# Mutating a minibinder against a nucleotidyltransferase domain-containing protein

The target was a nucleotidyltransferase domain-containing protein from Eubacteriales.

Target sequence: MSDGNKEKREMTMGILNKYIDEIKPIFGDGLKKVILYGSYARNDFDADSDIDIMLIIDGEEKNARRHNDLLTNIEVRINLENNVVLIPIIMNKEKFLKYENVIPFYRNVAREGVILYEQ

Starting binder sequence: NAPKKAYILLKAMFRLVKRLKFFVALLEDDDDDDDDDDDDDAAEDAKATANKIYKIAEAFAEIIKDLDKKHRNRQGKYARKIIRYFKKLMKLAQ

The two are predicted to dock like this:
């Protein structure tokens, strides 16, 4: 990994840690895991790559969707402040366990993913 | 820097449109609603995704209004990127 990519990855991790700190109060004990996937997890990202993360929550996704406006406001602010494109996917824990064996997208997240936070 | 902010929001919207098509494709594979929780989840995920797109489009519109007020931007690099992503959005909407 080049020195420029190493520096960008480190900066991106800092952004993600601040994001996780901001959203923890919204989910309380319900936020179980945050998984980085895609090009940043594979270390093959470039300057235009999106930052892909998945939030694994306990309970119904309806509760997470109730906070959709608040979460979107945080995402927009962080994206504009840091010149990144971060749009997390929210996923129920039991559904993720079910899908990772069946749906290729979720299997790739489970296989390639880097755990950023785990309760 | 309004042109850069507009570009970032447009990229976010493009990504969300791709995600929306993924959830809609899950709905189209159902041939029967035999109590399949996966289809209900996909519909709710599609709705949440559409709501995000709408909200980001509002923020984008605010930035574009500001650009129009200033009138004479010199952001050829970001303008070309914006047009390219907008064309991709139009293709995905088909």
């Amino acid at each position: 990994m080049s020195d420029g990519n190493k520096e960008k990855r480190e900066m991106t991790m800092g952004i993600l840690n601040k994001y996780i700190d901001e959203i923890k109060p919204i989910f309380g004990d319900g936020l179980k895991k945050v998984i980085l996937y895609g090009s940043y997890a594979r270390n093959d990202f470039d300057a235009d790559s999106d930052i892909d993360i998945m939030l694994i929550i306990d309970g119904e996704e309806k509760n997470a969707r109730r906070h959709n406006d608040l979460l979107t406001n945080i995402e927009v602010r962080i994206n504009l402040e840091n010149n990144v494109v971060l749009i997390p996917i929210i996923m129920n824990k039991e559904k993720f366990l079910k899908y990772e064996n069946v749906i290729p997208f979720y299997r790739n997240v489970a296989r390639e993913g880097v755990i950023l936070y785990e309760q | 820097n309004a042109p850069k902010k507009a570009y970032i929001l447009l990229k976010a919207m493009f990504r969300l449109v791709k995600r929306l098509k993924f959830f809609v494709a899950l709905l189209e594979d159902d041939d029967d609603d035999d109590d399949d929780d996966d289809d209900d989840d996909a519909a709710e995920d599609a709705k949440a995704t559409a709501n995000k797109i709408y909200k980001i489009a509002e923020a984008f519109a605010e930035i574009i209004k500001d650009l129009d007020k200033k009138h004479r931007n010199r952001q050829g690099k970001y303008a070309r990127k914006i047009i390219r992503y907008f064309k991709k959005l139009m293709k995905l909407a088909q």

All structures and outcomes described here were computed, and none was measured experimentally.

## The binder's first two helices and connecting loop

Round 1 combined L9→F and K52→I, and the pair was predicted to be severely detrimental to binding. In the parent, here the starting design, first-helix L9 lay against target L80. Second-helix K52 met the target's N68 and T72, hydrogen-bonding to T72 and forming a salt bridge with E75. The variant could not be placed reliably. Crowding by phenylalanine or loss of lysine's polar bonds might have been responsible, and neither mutation was kept.

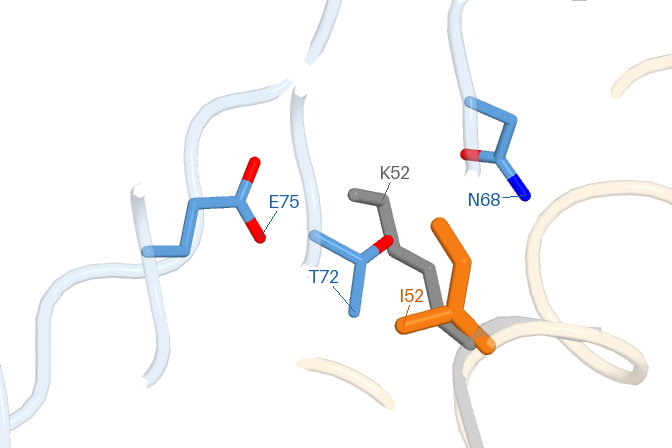
K52→I laid onto the parent's pose near target N68, T72 and E75, with the old side chain gray, the new one orange and target residues blue. Throughout, dashed lines are the polar contacts of just the one model drawn; the text follows the consensus of the predictions, so the two can differ.

With L16→M in round 2, the binder was predicted to hold the target more loosely. Methionine preserved this first-helix position's contact with target I87, and binder K52 settled against E75. However, binder A12 lost touch with I87, and R19 lost its hydrogen bond to that residue's backbone. The more flexible side chain may have fitted less snugly, and leucine stayed.

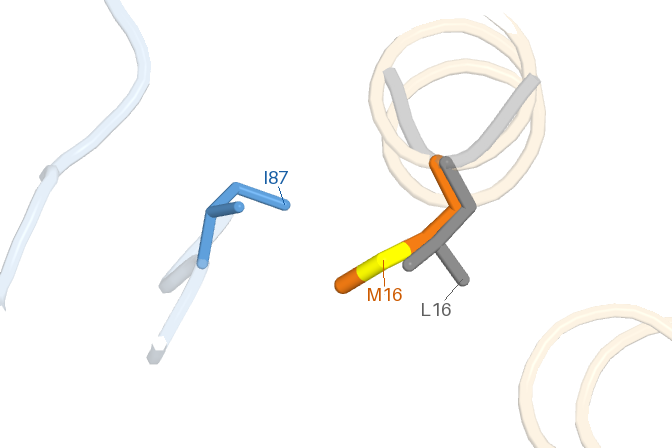
L16→M beside target I87.

Round 3 introduced L9→K and D38→E, and predicted affinity fell far below the parent's. Loop residue D38 had formed a salt bridge with target K98 and a hydrogen bond with Y99, but the rejected variant had no dependable pose to compare. Glutamate retained the charge, whereas lysine put a new one where leucine had met target L80. Position 9 was thus the likelier cause, although neither mutation was tested alone.

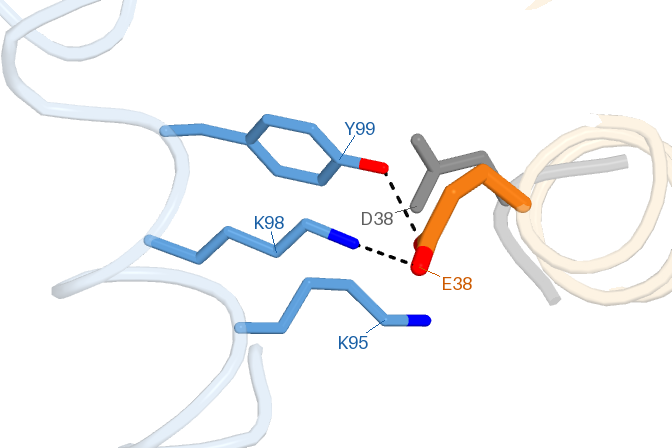
D38→E near target K95, K98 and Y99.

Introducing D41→N in round 4 brought no appreciable shift in predicted binding. In the second helix, D41 had paired with target K95 while sitting near the like-charged E61. Asparagine gave up both the attraction and the repulsion, which perhaps cancelled. Its backbone hydrogen-bonded to target R65, and binder Y7 gained a hydrogen bond to target D48. The parent was retained.

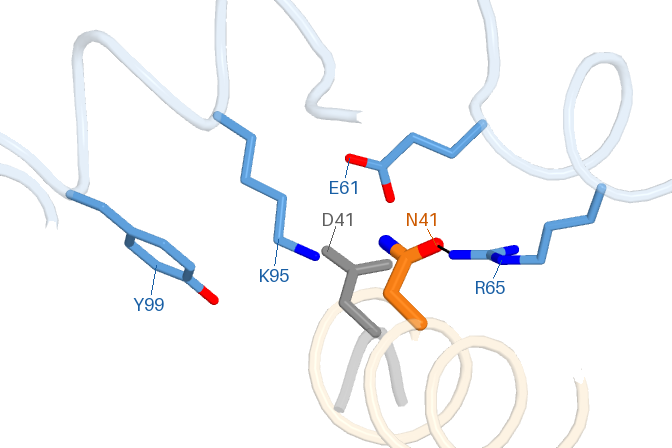
D41→N among target E61, R65, K95 and Y99.

Round 5 paired N51→E with K52→R, which probably made no real difference to predicted affinity. Position 51 only grazed target N68 in either form. Arginine kept the salt bridge to target E75, left N68, and traded the hydrogen bond with T72 for one with the P88 backbone. Binder R19 gained a hydrogen bond to target Y37, while several first-helix contacts with target I87 lapsed. The pair was not adopted, but it suggested that either long cation suited position 52.

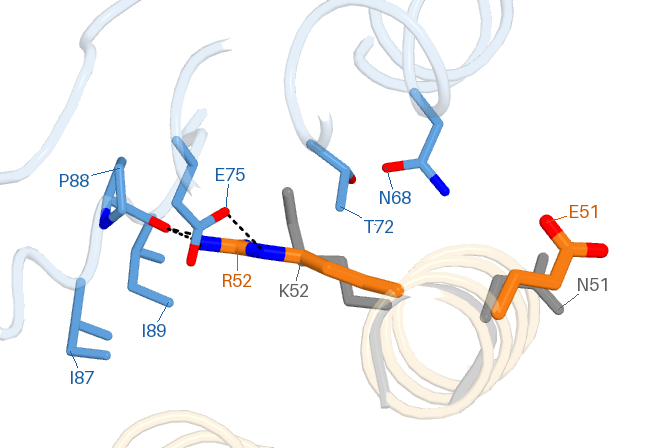
K52→R and N51→E with target N68, T72, E75, I87, P88 and I89.

## The surface around target E75, L80 and I87

In round 6, L16→H with K47→L was predicted to be beneficial. Histidine kept leucine's contact with target I87 and added a hydrogen bond to E75, while position 47 made no lasting target contact before or after. Binder R19 gained contact with target F105 but lost its hydrogen bonds to the I87 and P88 backbone, and A12 again left I87. Similar losses had accompanied L16→M, so they could not alone explain that decline. The bond to E75 plausibly made the difference, though K47→L may have contributed. Both mutations entered the new parent.

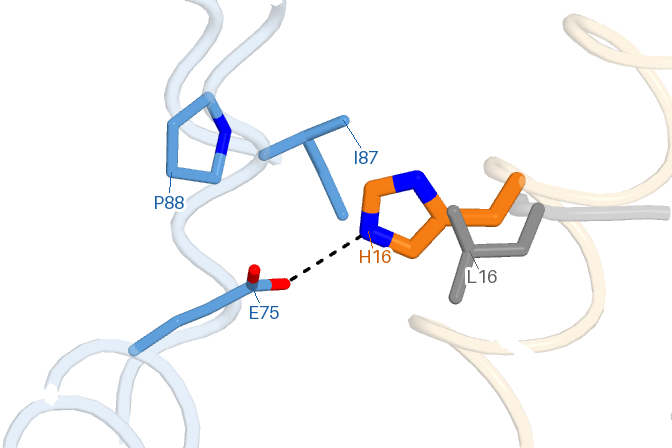
L16→H with target E75, I87 and P88.

Given D41→E and A59→L in round 7, the binder was expected to bind much as before. Glutamate brushed target E61 and K95, where aspartate had brushed only K95. Further along the second helix, leucine reached target V76, which alanine had not steadily touched. The added hydrophobic contact brought no evident advantage in this pairing, and the parent stood.

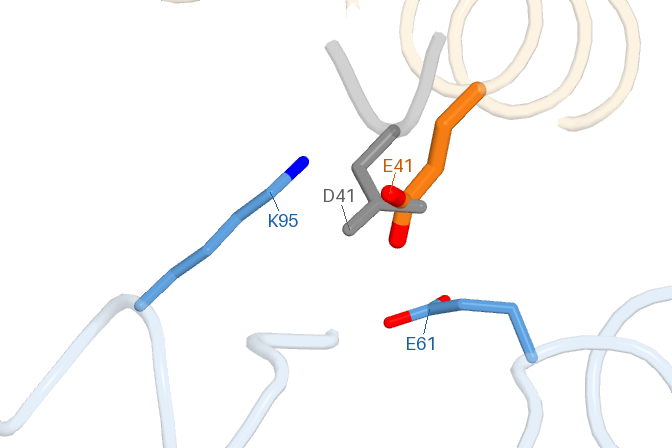
D41→E near target E61 and K95.

Round 8 carried K5→I and I8→N, and predicted affinity dropped steeply relative to the parent. Near the start of the first helix, K5 had rested on target L80, and I8 had nestled among N79, L80, N83 and V85. No trustworthy pose emerged, and the pair was discarded. Asparagine seemed poorly suited to covering leucine and valine, but its effect could not be separated from that of K5→I.

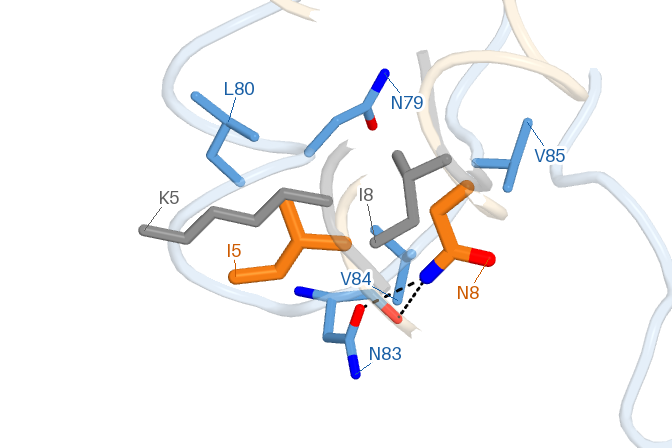
I8→N and K5→I with target N79, L80, N83, V84 and V85.

K81→P, in round 9, left predicted binding essentially unshifted. Proline removed a salt bridge between the binder's third helix and target D48, and the bridge from binder D38 to target K98 also disappeared. Both therefore appeared dispensable, although the contacts did not explain why a helix-breaking residue was tolerated. The mutation was not carried forward.

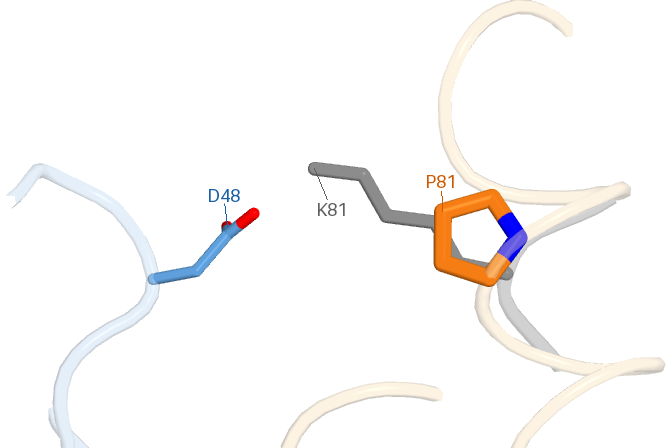
K81→P near target D48.

Round 10 tested I8→Q alone, and the prediction pointed to a large loss of affinity. Glutamine still met target N83 and V85 and added a hydrogen bond to the N83 backbone, but it relinquished N79 and L80. The new bond apparently could not replace isoleucine's hydrophobic cover, which also supported the suspicion about I8→N. Isoleucine remained.

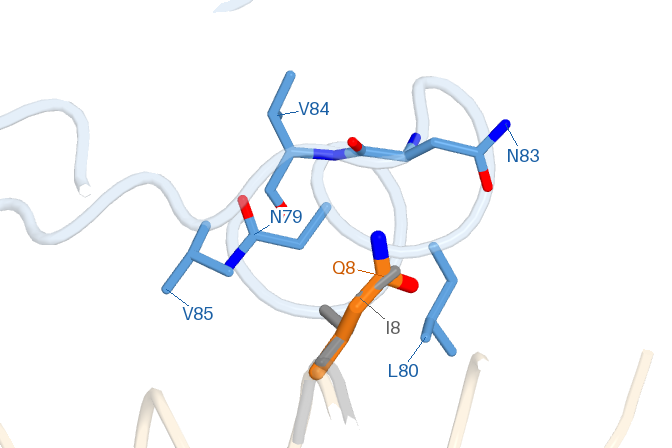
I8→Q with target N79, L80, N83, V84 and V85.

## The surface around target D48, D50 and D52

For predicted binding, the Y7→H and L47→V mutations of round 11 were neutral. First-helix Y7 had only skimmed target D48, and histidine made no persistent contact. Neither leucine nor valine at position 47 engaged the target. Both sites seemed peripheral, and the parent was unchanged.

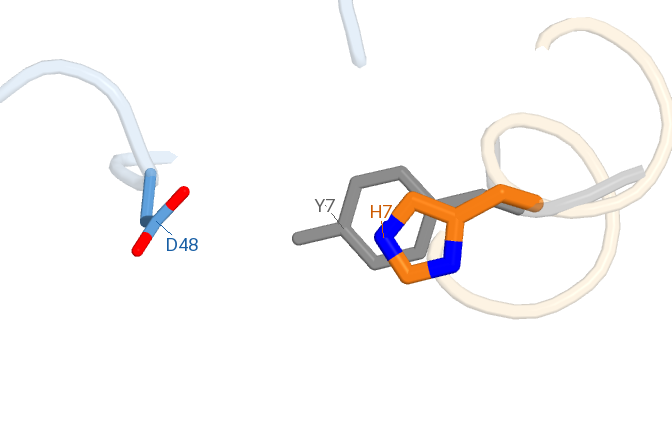
Y7→H near target D48.

With K4→R and R15→I in round 12, the binder was modelled as holding the target about as tightly as before. Arginine at position 4 lay against target N83, as lysine had. Isoleucine at position 15 kept the contacts with target D50 and I87 but forfeited the salt bridges to D50 and D52. Binder R19, one helical turn away, left target F105 and paired with D52, possibly compensating. Neither mutation was kept.

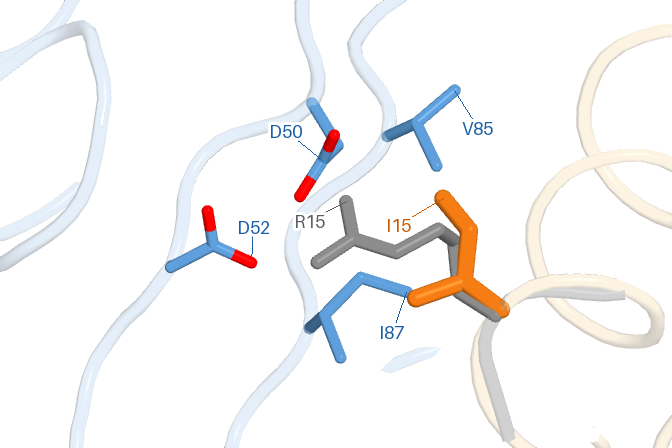
R15→I with target D50, D52, V85 and I87.

## The surface around target R65, K95 and F105

Round 13 introduced A48→M, and predicted affinity rose above the parent's. This second-helix alanine had offered a backbone hydrogen bond to target N68. Methionine preserved it and extended across the target's A64, R65 and N68. The long, flexible side chain probably filled space that alanine had left open along the target helix. This variant became the parent.

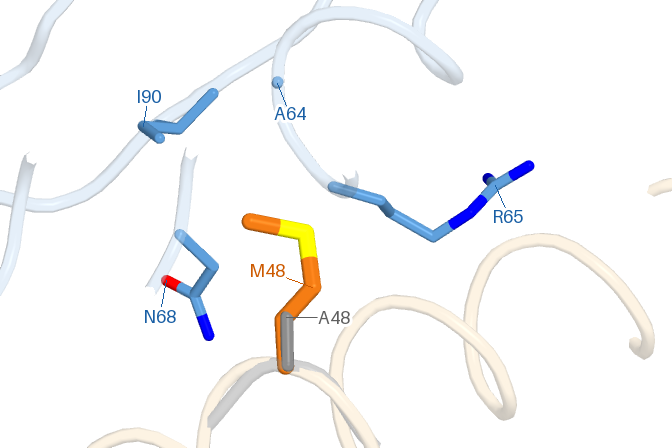
A48→M with target A64, R65, N68 and I90.

Introducing D41→E with I63→L in round 14 produced no clear change in predicted binding. Glutamate reached target K95 but, like aspartate, remained close to the negative E61. Leucine at position 63 lost isoleucine's marginal contact with target L80. These small changes were not retained.

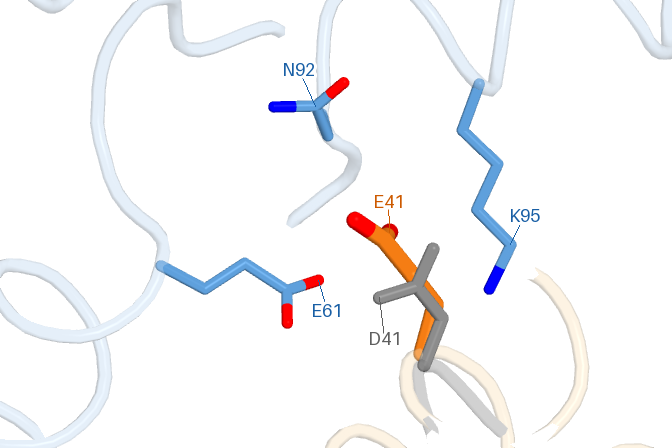
D41→E with target E61, N92 and K95.

In round 15, D45→W probably made little difference to predicted affinity. The second-helix aspartate had formed a salt bridge with target K95, whereas tryptophan leaned against target E61. The ring's contact may have offset the lost charge pair, and the parent stayed in place.

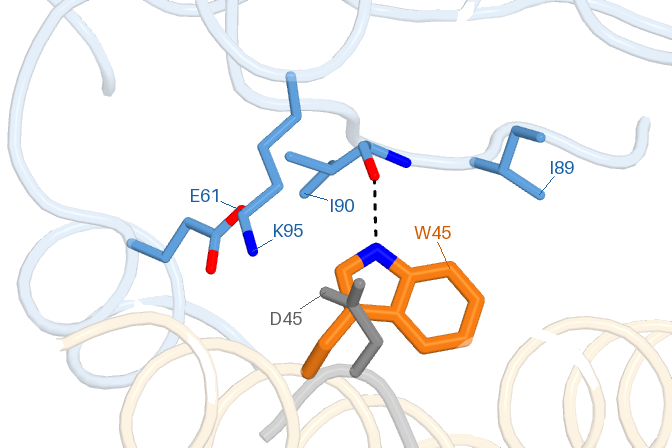
D45→W with target E61, I89, I90 and K95.

Round 16 made R19→M, which was predicted to benefit binding. Like arginine, methionine lay against target I89 and F105, but it brought no charge to these hydrophobic residues. Further along the first helix, F22 gained contact with target I103 and F23 with target M91, while the backbone of binder D41 hydrogen-bonded to target K95. The nonpolar side chain seemed to let this end of the helix settle more closely, and it was adopted.

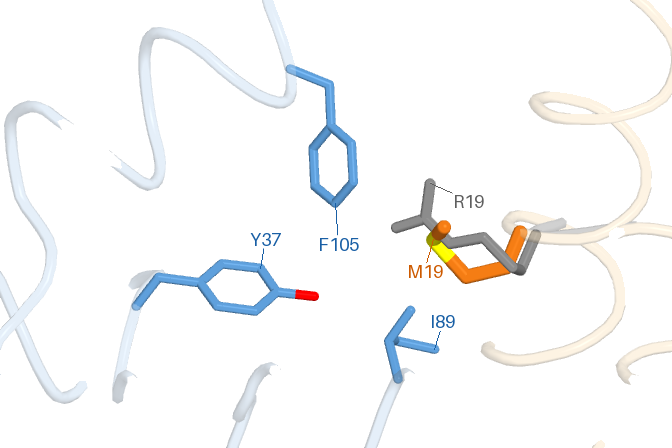
R19→M with target Y37, I89 and F105.

## What the target wants from a binder

The best design carried L16→H, R19→M, K47→L and A48→M. It had a confidently modelled interface and was predicted to bind far better than the starting design.

Final binder sequence: NAPKKAYILLKAMFRHVKMLKFFVALLEDDDDDDDDDDDDDAAEDALMTANKIYKIAEAFAEIIKDLDKKHRNRQGKYARKIIRYFKKLMKLAQ

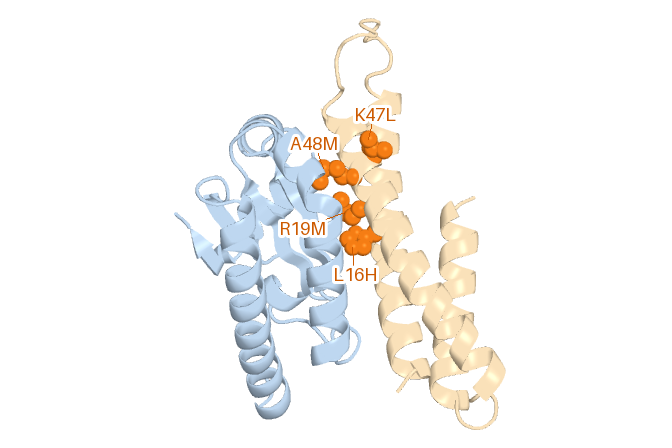
The final complex, with the target pale blue, the binder pale orange and side chains that differ from the start shown as orange spheres.

The predictions favored hydrophobic side chains at both ends of the first helix's binding face. At one end, binder I8 and L9 covered target L80, with the firmest evidence for I8. At the other, M19 met target I89 and F105, supported by binder F22, F23 and L26 around target M91, I103 and Y106. Between them, histidine at position 16 supplied a hydrogen bond to target E75, although its benefit was seen only alongside K47→L.

On the second helix, the predictions favored methionine over alanine at position 48, against target A64, R65 and I90, and were consistent with a long cation at position 52 facing target E75. Salt bridges from binder positions 15, 38, 41, 45 and 81 could be lost with little predicted cost, in some cases as other contacts formed. The clearest substitutions to avoid were polar amides at position 8 and methionine at position 16. Aromatic or charged residues at position 9 and isoleucine at positions 5 or 52 also warranted caution, though each was tested only in combination.